Biochemist: What is the target, and where does the binder sit?

Structural biologist: It is ribosomal RNA large subunit methyltransferase E from a Deltaproteobacteria bacterium, possibly just one domain of it. The binder, a nanobody, sits on a mostly helical surface toward the N-terminus. Every structure and outcome here is computed, not measured.

Biochemist: The target sequence is: MRDRRRDPYHRLARAEGFRARSAYKLAELDRRFGLLGRGDYVVELGAAPGGWLQIVLERVGPQGRAVGVDLTPITPLAAPNLYLLEADVREAATAQAILDHLGRHADVVLSDLAPKLTGVRARDETRSAALVETTLDLLPTLLRPGGRLLTKVFMGTDYEALLARLRRNFTEVKTTRAAATRPGSAELYAACIGHRYETGGSRKPSR

The starting nanobody, numbered sequentially and not by an antibody scheme, is: QVQLQESGGGLVQAGGSLRLSCAASGNTSGLKLMGWYRQAPGKEREFVAAIIDIGLTFYADSVKGRFTISRDNAKNTVYLQMNSLKPEDTAVYYCASLNTDYWGQGTQVTVSS

Predicted starting complex, target first:
Amino acid sequence: MRDRRRDPYHRLARAEGFRARSAYKLAELDRRFGLLGRGDYVVELGAAPGGWLQIVLERVGPQGRAVGVDLTPITPLAAPNLYLLEADVREAATAQAILDHLGRHADVVLSDLAPKLTGVRARDETRSAALVETTLDLLPTLLRPGGRLLTKVFMGTDYEALLARLRRNFTEVKTTRAAATRPGSAELYAACIGHRYETGGSRKPSR
Amino acid sequence: QVQLQESGGGLVQAGGSLRLSCAASGNTSGLKLMGWYRQAPGKEREFVAAIIDIGLTFYADSVKGRFTISRDNAKNTVYLQMNSLKPEDTAVYYCASLNTDYWGQGTQVTVSS
Repeated sequence: MRDRRRDPYHRLARAEGFRARSAYKLAELDRRFGLLGRGDYVVELGAAPGGWLQIVLERVGPQGRAVGVDLTPITPLAAPNLYLLEADVREAATAQAILDHLGRHADVVLSDLAPKLTGVRARDETRSAALVETTLDLLPTLLRPGGRLLTKVFMGTDYEALLARLRRNFTEVKTTRAAATRPGSAELYAACIGHRYETGGSRKPSR
Repeated sequence: QVQLQESGGGLVQAGGSLRLSCAASGNTSGLKLMGWYRQAPGKEREFVAAIIDIGLTFYADSVKGRFTISRDNAKNTVYLQMNSLKPEDTAVYYCASLNTDYWGQGTQVTVSS
């Protein structure tokens, strides 16, 4: 499930309307930043219930490919170039399973990962930052050089360090709010262009 | 600053068709995610369909295959074509901008058996 738990209207936006709002959010981000193109191979981390995958499939067309990954089942979409994995992005085997379905490194990685919130602000900020770090740790395996990342980010004590790491890994990093944001939402996204590996070539666990 | 006006409701026999229209006026530049909700007596308002400005559409399972949402950008109008109507489709239908939370006044649809 995408992180909509802070939205006071969550019940009214369940399942049916929620996917439309989620899809529109990605459509607007793509319009601004040029994230998705015809023929792209795309991975979405945290894909349930599948609103972003509908936009991805529309943008990449039949010559592209999409892999959606979530801990929970993703609502089925009928597309021959879509693969859905019920998996934990933190497990080492998950990155290889994604690559097996893609057949190559992705052109684009999309991450809408969010933690289950505890209600304790400092803990929730730390959990949110850890998910972004997990995404970054996967990029050498998943994302081609020159590729693009869109990831959910949150303001908090680790925000500037996360931005600094993103800027080390990408030639451009821009942050923005999504246009379909409900009243009272503080969701932010980082659009990152021009992937490059970190110096040293090793993968390190994030803190 | 935005007004949404529904039209096209009415009484129809089961199996029949209606087309609802939602005309938008005022500062319409931000109306990019448009949709229809409905509310039957004694029930909560429920999602019916939505369309985003790039043309992708979304439907509730209960109406998929029977209803079609579309938009005419030149007229700032969103349509809901309702085919194969059933008595359980009886409700007040509301047009909404889901990204800006503007709502119309509603139009009654009554499907008789």

How do they meet?

Structural biologist: The binder's Lys32, Leu33, Ile52 and Asn99, drawn from all three CDR loops, gather around the target's Tyr24. In CDR2, Phe58 lies on the target's Arg19, Ala20, Ala23 and Gln54, while Leu56 rests on its Gln54, Ile55 and Glu58. Each round is compared with the baseline, the best design so far.

Biochemist: What happens with phenylalanine in place of the binder's Ile52?

Structural biologist: Predicted affinity is much lower. Ile52 packs against the target's Tyr24, whereas the variant cannot be placed with confidence. A rigid ring may be too bulky for that space. The starting design remains the baseline.

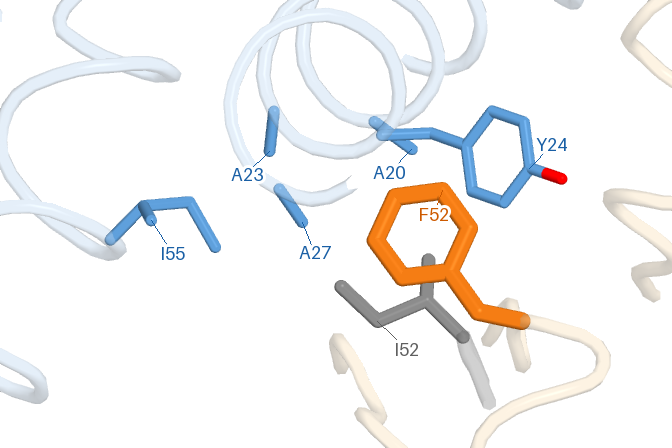
Phenylalanine in place of Ile52 near the target's Ala23 and Tyr24, with the old side chain gray, the new one orange and target residues blue. Each close-up shows one of several predicted models, with close polar atoms joined by dashes; only those that persist from model to model count as bonds in the text.

Biochemist: And asparagine in place of Asp53, with isoleucine in place of Phe58?

Structural biologist: That pair gives much lower predicted affinity and is dropped. No reliable pose emerges. Asparagine removes a negative charge near the target's Glu28, which looks helpful, but isoleucine gives up a broad ring touching four target residues. The two effects cannot be separated.

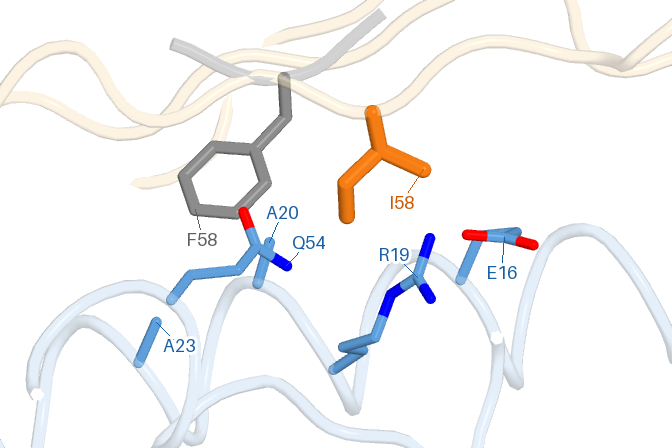
Isoleucine in place of Phe58, beside the target's Arg19, Ala20, Ala23 and Gln54.

Biochemist: How about leucine in place of Ile52, with glutamate in place of Tyr59?

Structural biologist: Predicted affinity is higher, and both mutations enter the baseline. Leucine packs on the target's Tyr24 as isoleucine does, and the binder's position 59 has no steady contact before or after. Leucine branches farther from the backbone and may fit more comfortably, but this round cannot assign the credit.

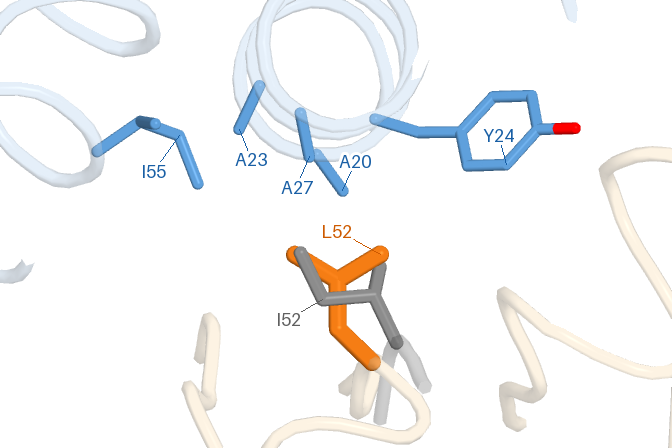
Leucine in place of Ile52, near the target's Ala23, Tyr24 and Ile55.

Biochemist: What about methionine in place of the binder's Ile54?

Structural biologist: The predicted affinity comes out higher, so Met54 is carried forward. Isoleucine only grazes the target's Ile55 and Arg59. Methionine packs against its Glu58, and the pose shifts. A longer, flexible side chain can plausibly reach the carbon stem of that glutamate.

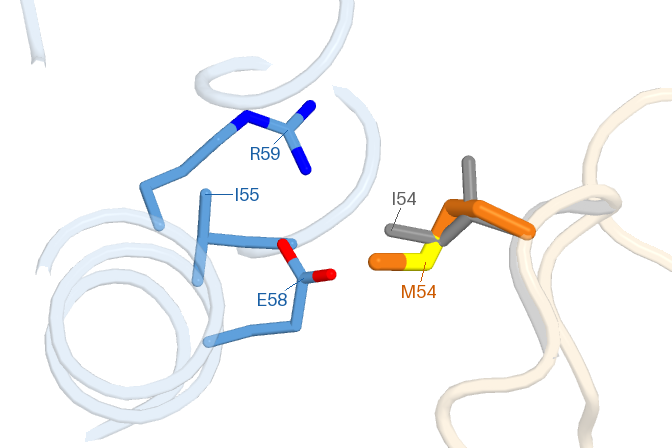
Methionine in place of Ile54, with the target's Ile55, Glu58 and Arg59.

Biochemist: Suppose the binder has asparagine in place of Leu52.

Structural biologist: Then predicted affinity is far lower, and leucine stays. Its packing on the target's Tyr24 gives way to an uncertain pose. Asparagine is similar in shape but polar, and burying an amide without hydrogen-bond partners is probably costly.

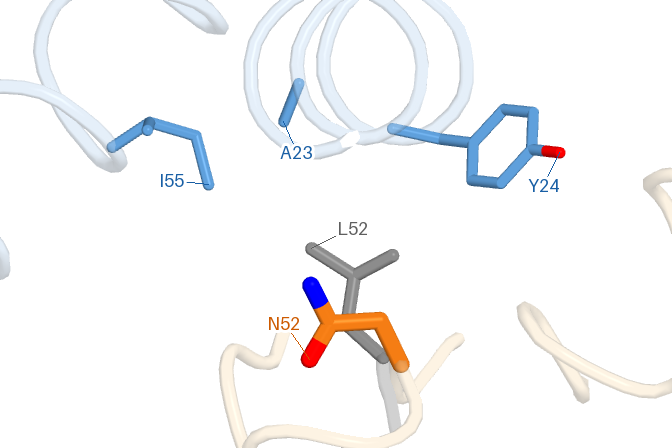
Asparagine in place of Leu52, laid onto the baseline pose near the target's Ala23, Tyr24 and Ile55.

Biochemist: In CDR1, what does isoleucine in place of Lys32 do?

Structural biologist: It gives higher predicted affinity and joins the baseline. By now the lysine packs on the target's Tyr24 and forms a salt bridge with its Glu28, but also lies near its positive Arg31. Isoleucine keeps just the packing. Elsewhere, the binder's Phe58 gains contact with the target's Glu16, and the binder's Asp61 no longer sits close to that like charge. Relief from repulsion and better packing may together outweigh the lost salt bridge.

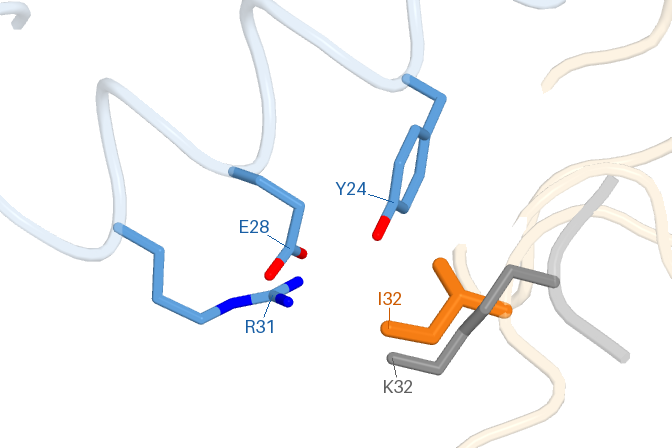
Isoleucine in place of Lys32, with the target's Tyr24, Glu28 and Arg31.

Biochemist: And in CDR3, methionine in place of Leu98?

Structural biologist: Predicted affinity is about the same, so the baseline keeps leucine. Both residues pack on the target's Arg21 and hydrogen-bond to it through their backbone. That bond needs no particular side chain, which may explain the tolerance.

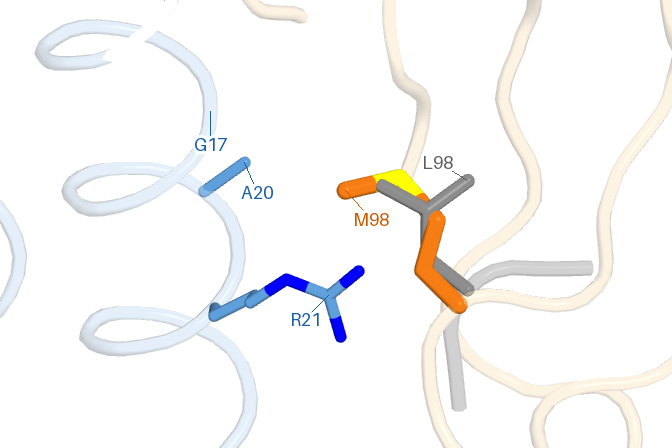
Methionine in place of Leu98, near the target's Gly17, Ala20 and Arg21.

Biochemist: What comes of serine in place of Asp53, with tyrosine in place of Asn99?

Structural biologist: Much lower predicted affinity, and neither is kept. In the baseline, Asp53 just brushes the target's Arg31 and Asn99 packs on its Tyr24, while the variant has no dependable pose. Tyrosine could crowd that area, or the aspartate could help shape CDR2.

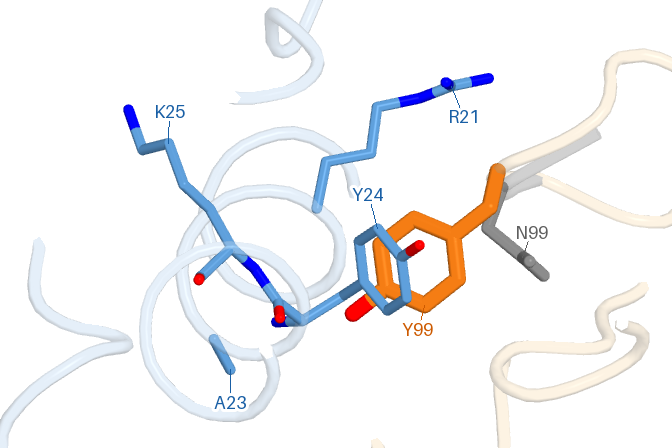
Tyrosine in place of Asn99, laid onto the baseline pose near the target's Arg21, Tyr24 and Lys25.

Biochemist: What if position 52 reverts, with isoleucine in place of Leu52?

Structural biologist: Predicted affinity is far lower, so Leu52 remains. Isoleucine now packs on the target's Ala23 instead of Tyr24, and the binder's Leu98 loses its packing on the target's Arg21. These side chains are isomers, so shape seems to matter as well as hydrophobicity. This isolates a preference for leucine, at least in the present baseline.

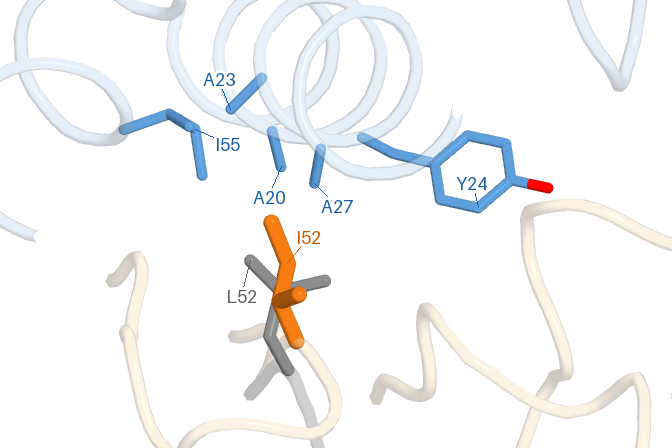
Isoleucine in place of Leu52, with the target's Ala20, Ala23 and Tyr24.

Biochemist: How does tyrosine in place of the binder's Met54 fare?

Structural biologist: Its predicted affinity is much lower, and it is set aside. Methionine lies against the target's Glu58, but with tyrosine the model finds no convincing arrangement. A stiff, wide ring may be unable to settle where a flexible chain can.

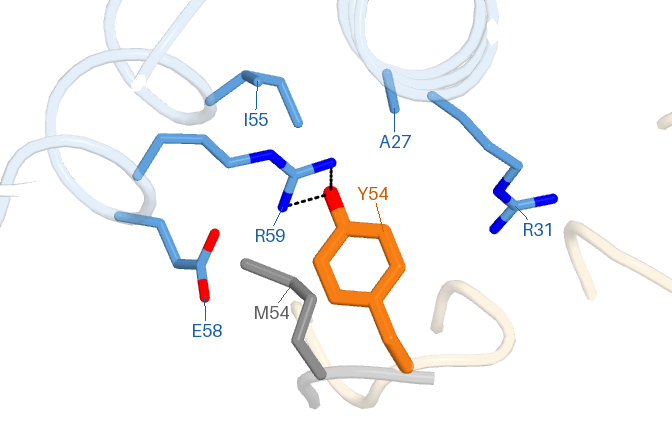
Tyrosine in place of Met54, near the target's Ile55, Glu58 and Arg59.

Biochemist: And isoleucine in place of the binder's Leu56?

Structural biologist: That leaves predicted affinity essentially unchanged, and leucine is retained. Leu56 currently packs on the target's Gln54 and Ile55. Isoleucine adds Glu58, but the binder's Met54 loses its own contact with that residue, so the changes may cancel.

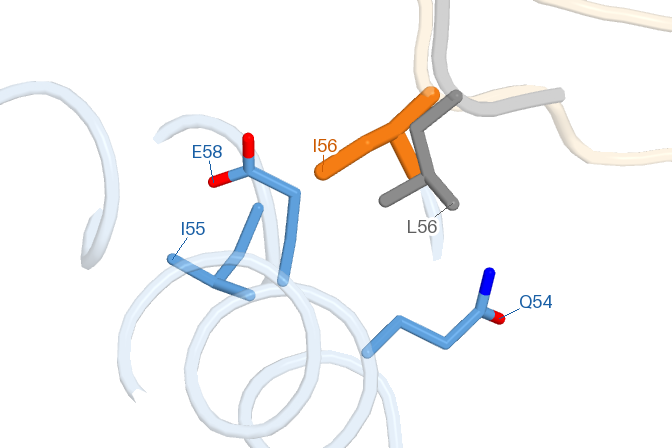
Isoleucine in place of Leu56, with the target's Gln54, Ile55 and Glu58.

Biochemist: What about methionine in place of Ile32, with phenylalanine in place of Leu56?

Structural biologist: Together they give far lower predicted affinity, so the baseline stands. Met32 touches the target's Glu28 as well as Tyr24, and Phe56 keeps the target's Ile55 while trading Gln54 for Glu58. But the pose moves. The binder's Met54, Phe58 and Ala60 lose their packing on the target's Glu58, Glu16 and Ala13, respectively, and the binder's Asp61 again approaches the like charge of Glu16. Extra bulk at either position may push the nanobody out of register.

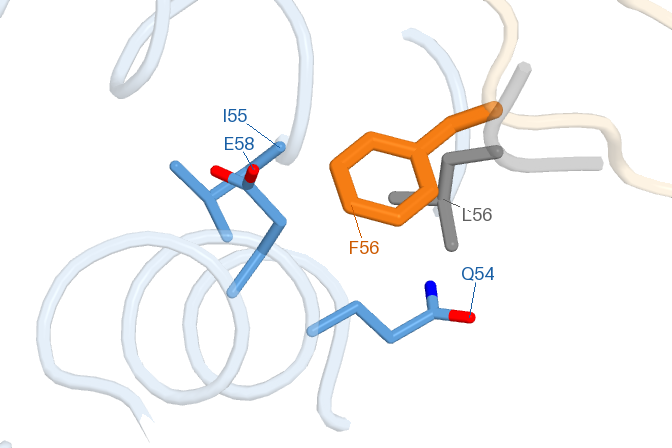
Phenylalanine in place of Leu56, with the target's Gln54, Ile55 and Glu58.

Biochemist: Take asparagine in place of Ile32, with glutamate in place of Asn99.

Structural biologist: Predicted affinity is much lower, and both are discarded. Each new residue keeps the packing on the target's Tyr24 and adds a hydrogen bond to it. However, the pose shifts, and the binder's Phe58, Asp61 and Ser62 come away from the target's Glu16, Leu12 and Tyr9, respectively. The new bonds may not repay the lost packing and the cost of taking polar groups out of water.

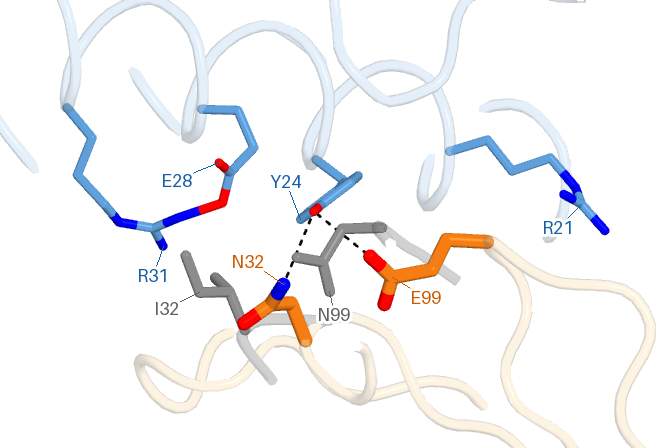
Asparagine in place of Ile32 and glutamate in place of Asn99, near the target's Arg21, Tyr24 and Glu28.

Biochemist: What does leucine in place of the binder's Phe58 do?

Structural biologist: It yields far lower predicted affinity and is not adopted. The ring spans the target's Glu16, Arg19, Ala20, Ala23 and Gln54, and with leucine the pose is unresolved. Alanines leave room on a helix surface, which a flat ring probably fills better than a smaller, branched chain.

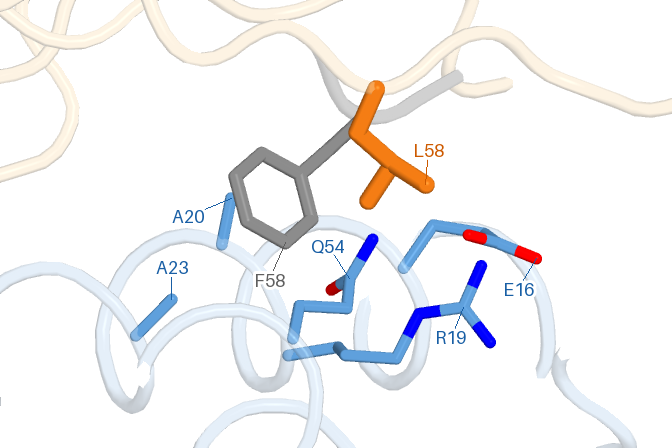
Leucine in place of Phe58, near the target's Glu16, Arg19, Ala20 and Ala23.

Biochemist: And histidine in place of Leu33, with phenylalanine in place of Met54?

Structural biologist: The pair is much lower in predicted affinity, leaving the baseline as it is. Leu33 covers the target's Ala20, Arg21 and Tyr24, and Met54 meets its Glu58, but the variant has no trustworthy pose. Phenylalanine may share tyrosine's difficulty at 54, so histidine's part is unclear.

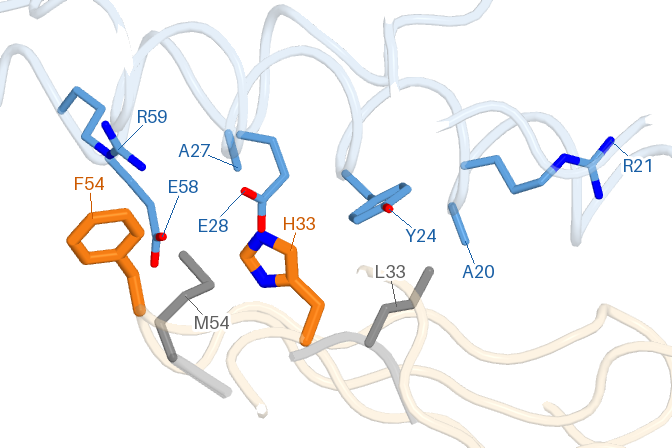
Histidine in place of Leu33 and phenylalanine in place of Met54, with the target's Arg21, Tyr24 and Glu58.

Biochemist: How about histidine in place of the binder's Phe58?

Structural biologist: Predicted affinity is far lower, and phenylalanine stays. The variant cannot be positioned reliably. Histidine is flat too, but smaller and more polar, which likely suits the target's Ala20 and Ala23 poorly.

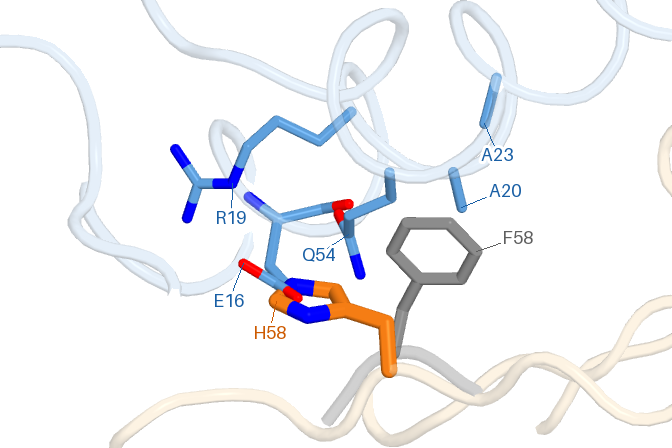
Histidine in place of Phe58, laid onto the baseline pose near the target's Arg19, Ala20 and Ala23.

Biochemist: And methionine in place of Phe58?

Structural biologist: Again predicted affinity is much lower, and the baseline is unchanged. No clear pose replaces the ring's broad contact with the target. Methionine is hydrophobic but narrow, which suggests this spot needs breadth as well.

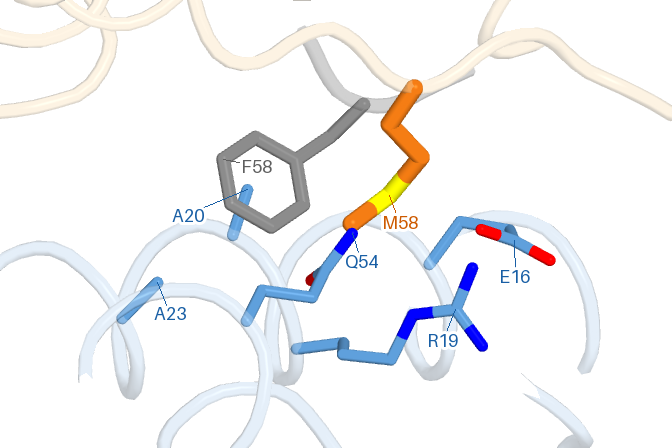
Methionine in place of Phe58, near the target's Arg19, Ala20, Ala23 and Gln54.

Biochemist: Which design is best overall?

Structural biologist: The one with Ile32, Leu52, Met54 and Glu59. Its predicted affinity is much higher than the starting design's, and its interface is modelled with confidence. Its sequence is: QVQLQESGGGLVQAGGSLRLSCAASGNTSGLILMGWYRQAPGKEREFVAAILDMGLTFEADSVKGRFTISRDNAKNTVYLQMNSLKPEDTAVYYCASLNTDYWGQGTQVTVSS

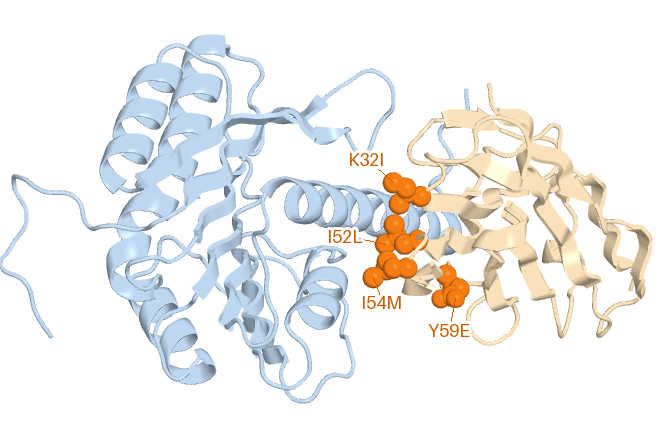
The final complex, with the target pale blue, the binder pale orange and side chains that differ from the start as orange spheres.

Biochemist: So what does this target want from a binder?

Structural biologist: The predictions favor close-fitting, mostly nonpolar packing. Around the target's Tyr24, they favor isoleucine at binder position 32 and leucine at 52, alongside the original Leu33 and Asn99. Over the target's Ala20 and Ala23, they favor phenylalanine at 58, and beside its Glu58, a flexible methionine at 54. Position 56 accepts leucine or isoleucine, and 98, with its backbone bond to the target's Arg21, accepts leucine or methionine. The framework adds Phe47 against the target's Ala13, Glu16 and Gly17, and a salt bridge from Glu44 to the target's Arg14, though neither is varied here.

The predictions argue against aromatic rings at 52 or 54, a polar or beta-branched residue at 52, and smaller or narrower replacements for Phe58. They also argue against gaining a local contact or hydrogen bond at the cost of packing across the rest of the interface.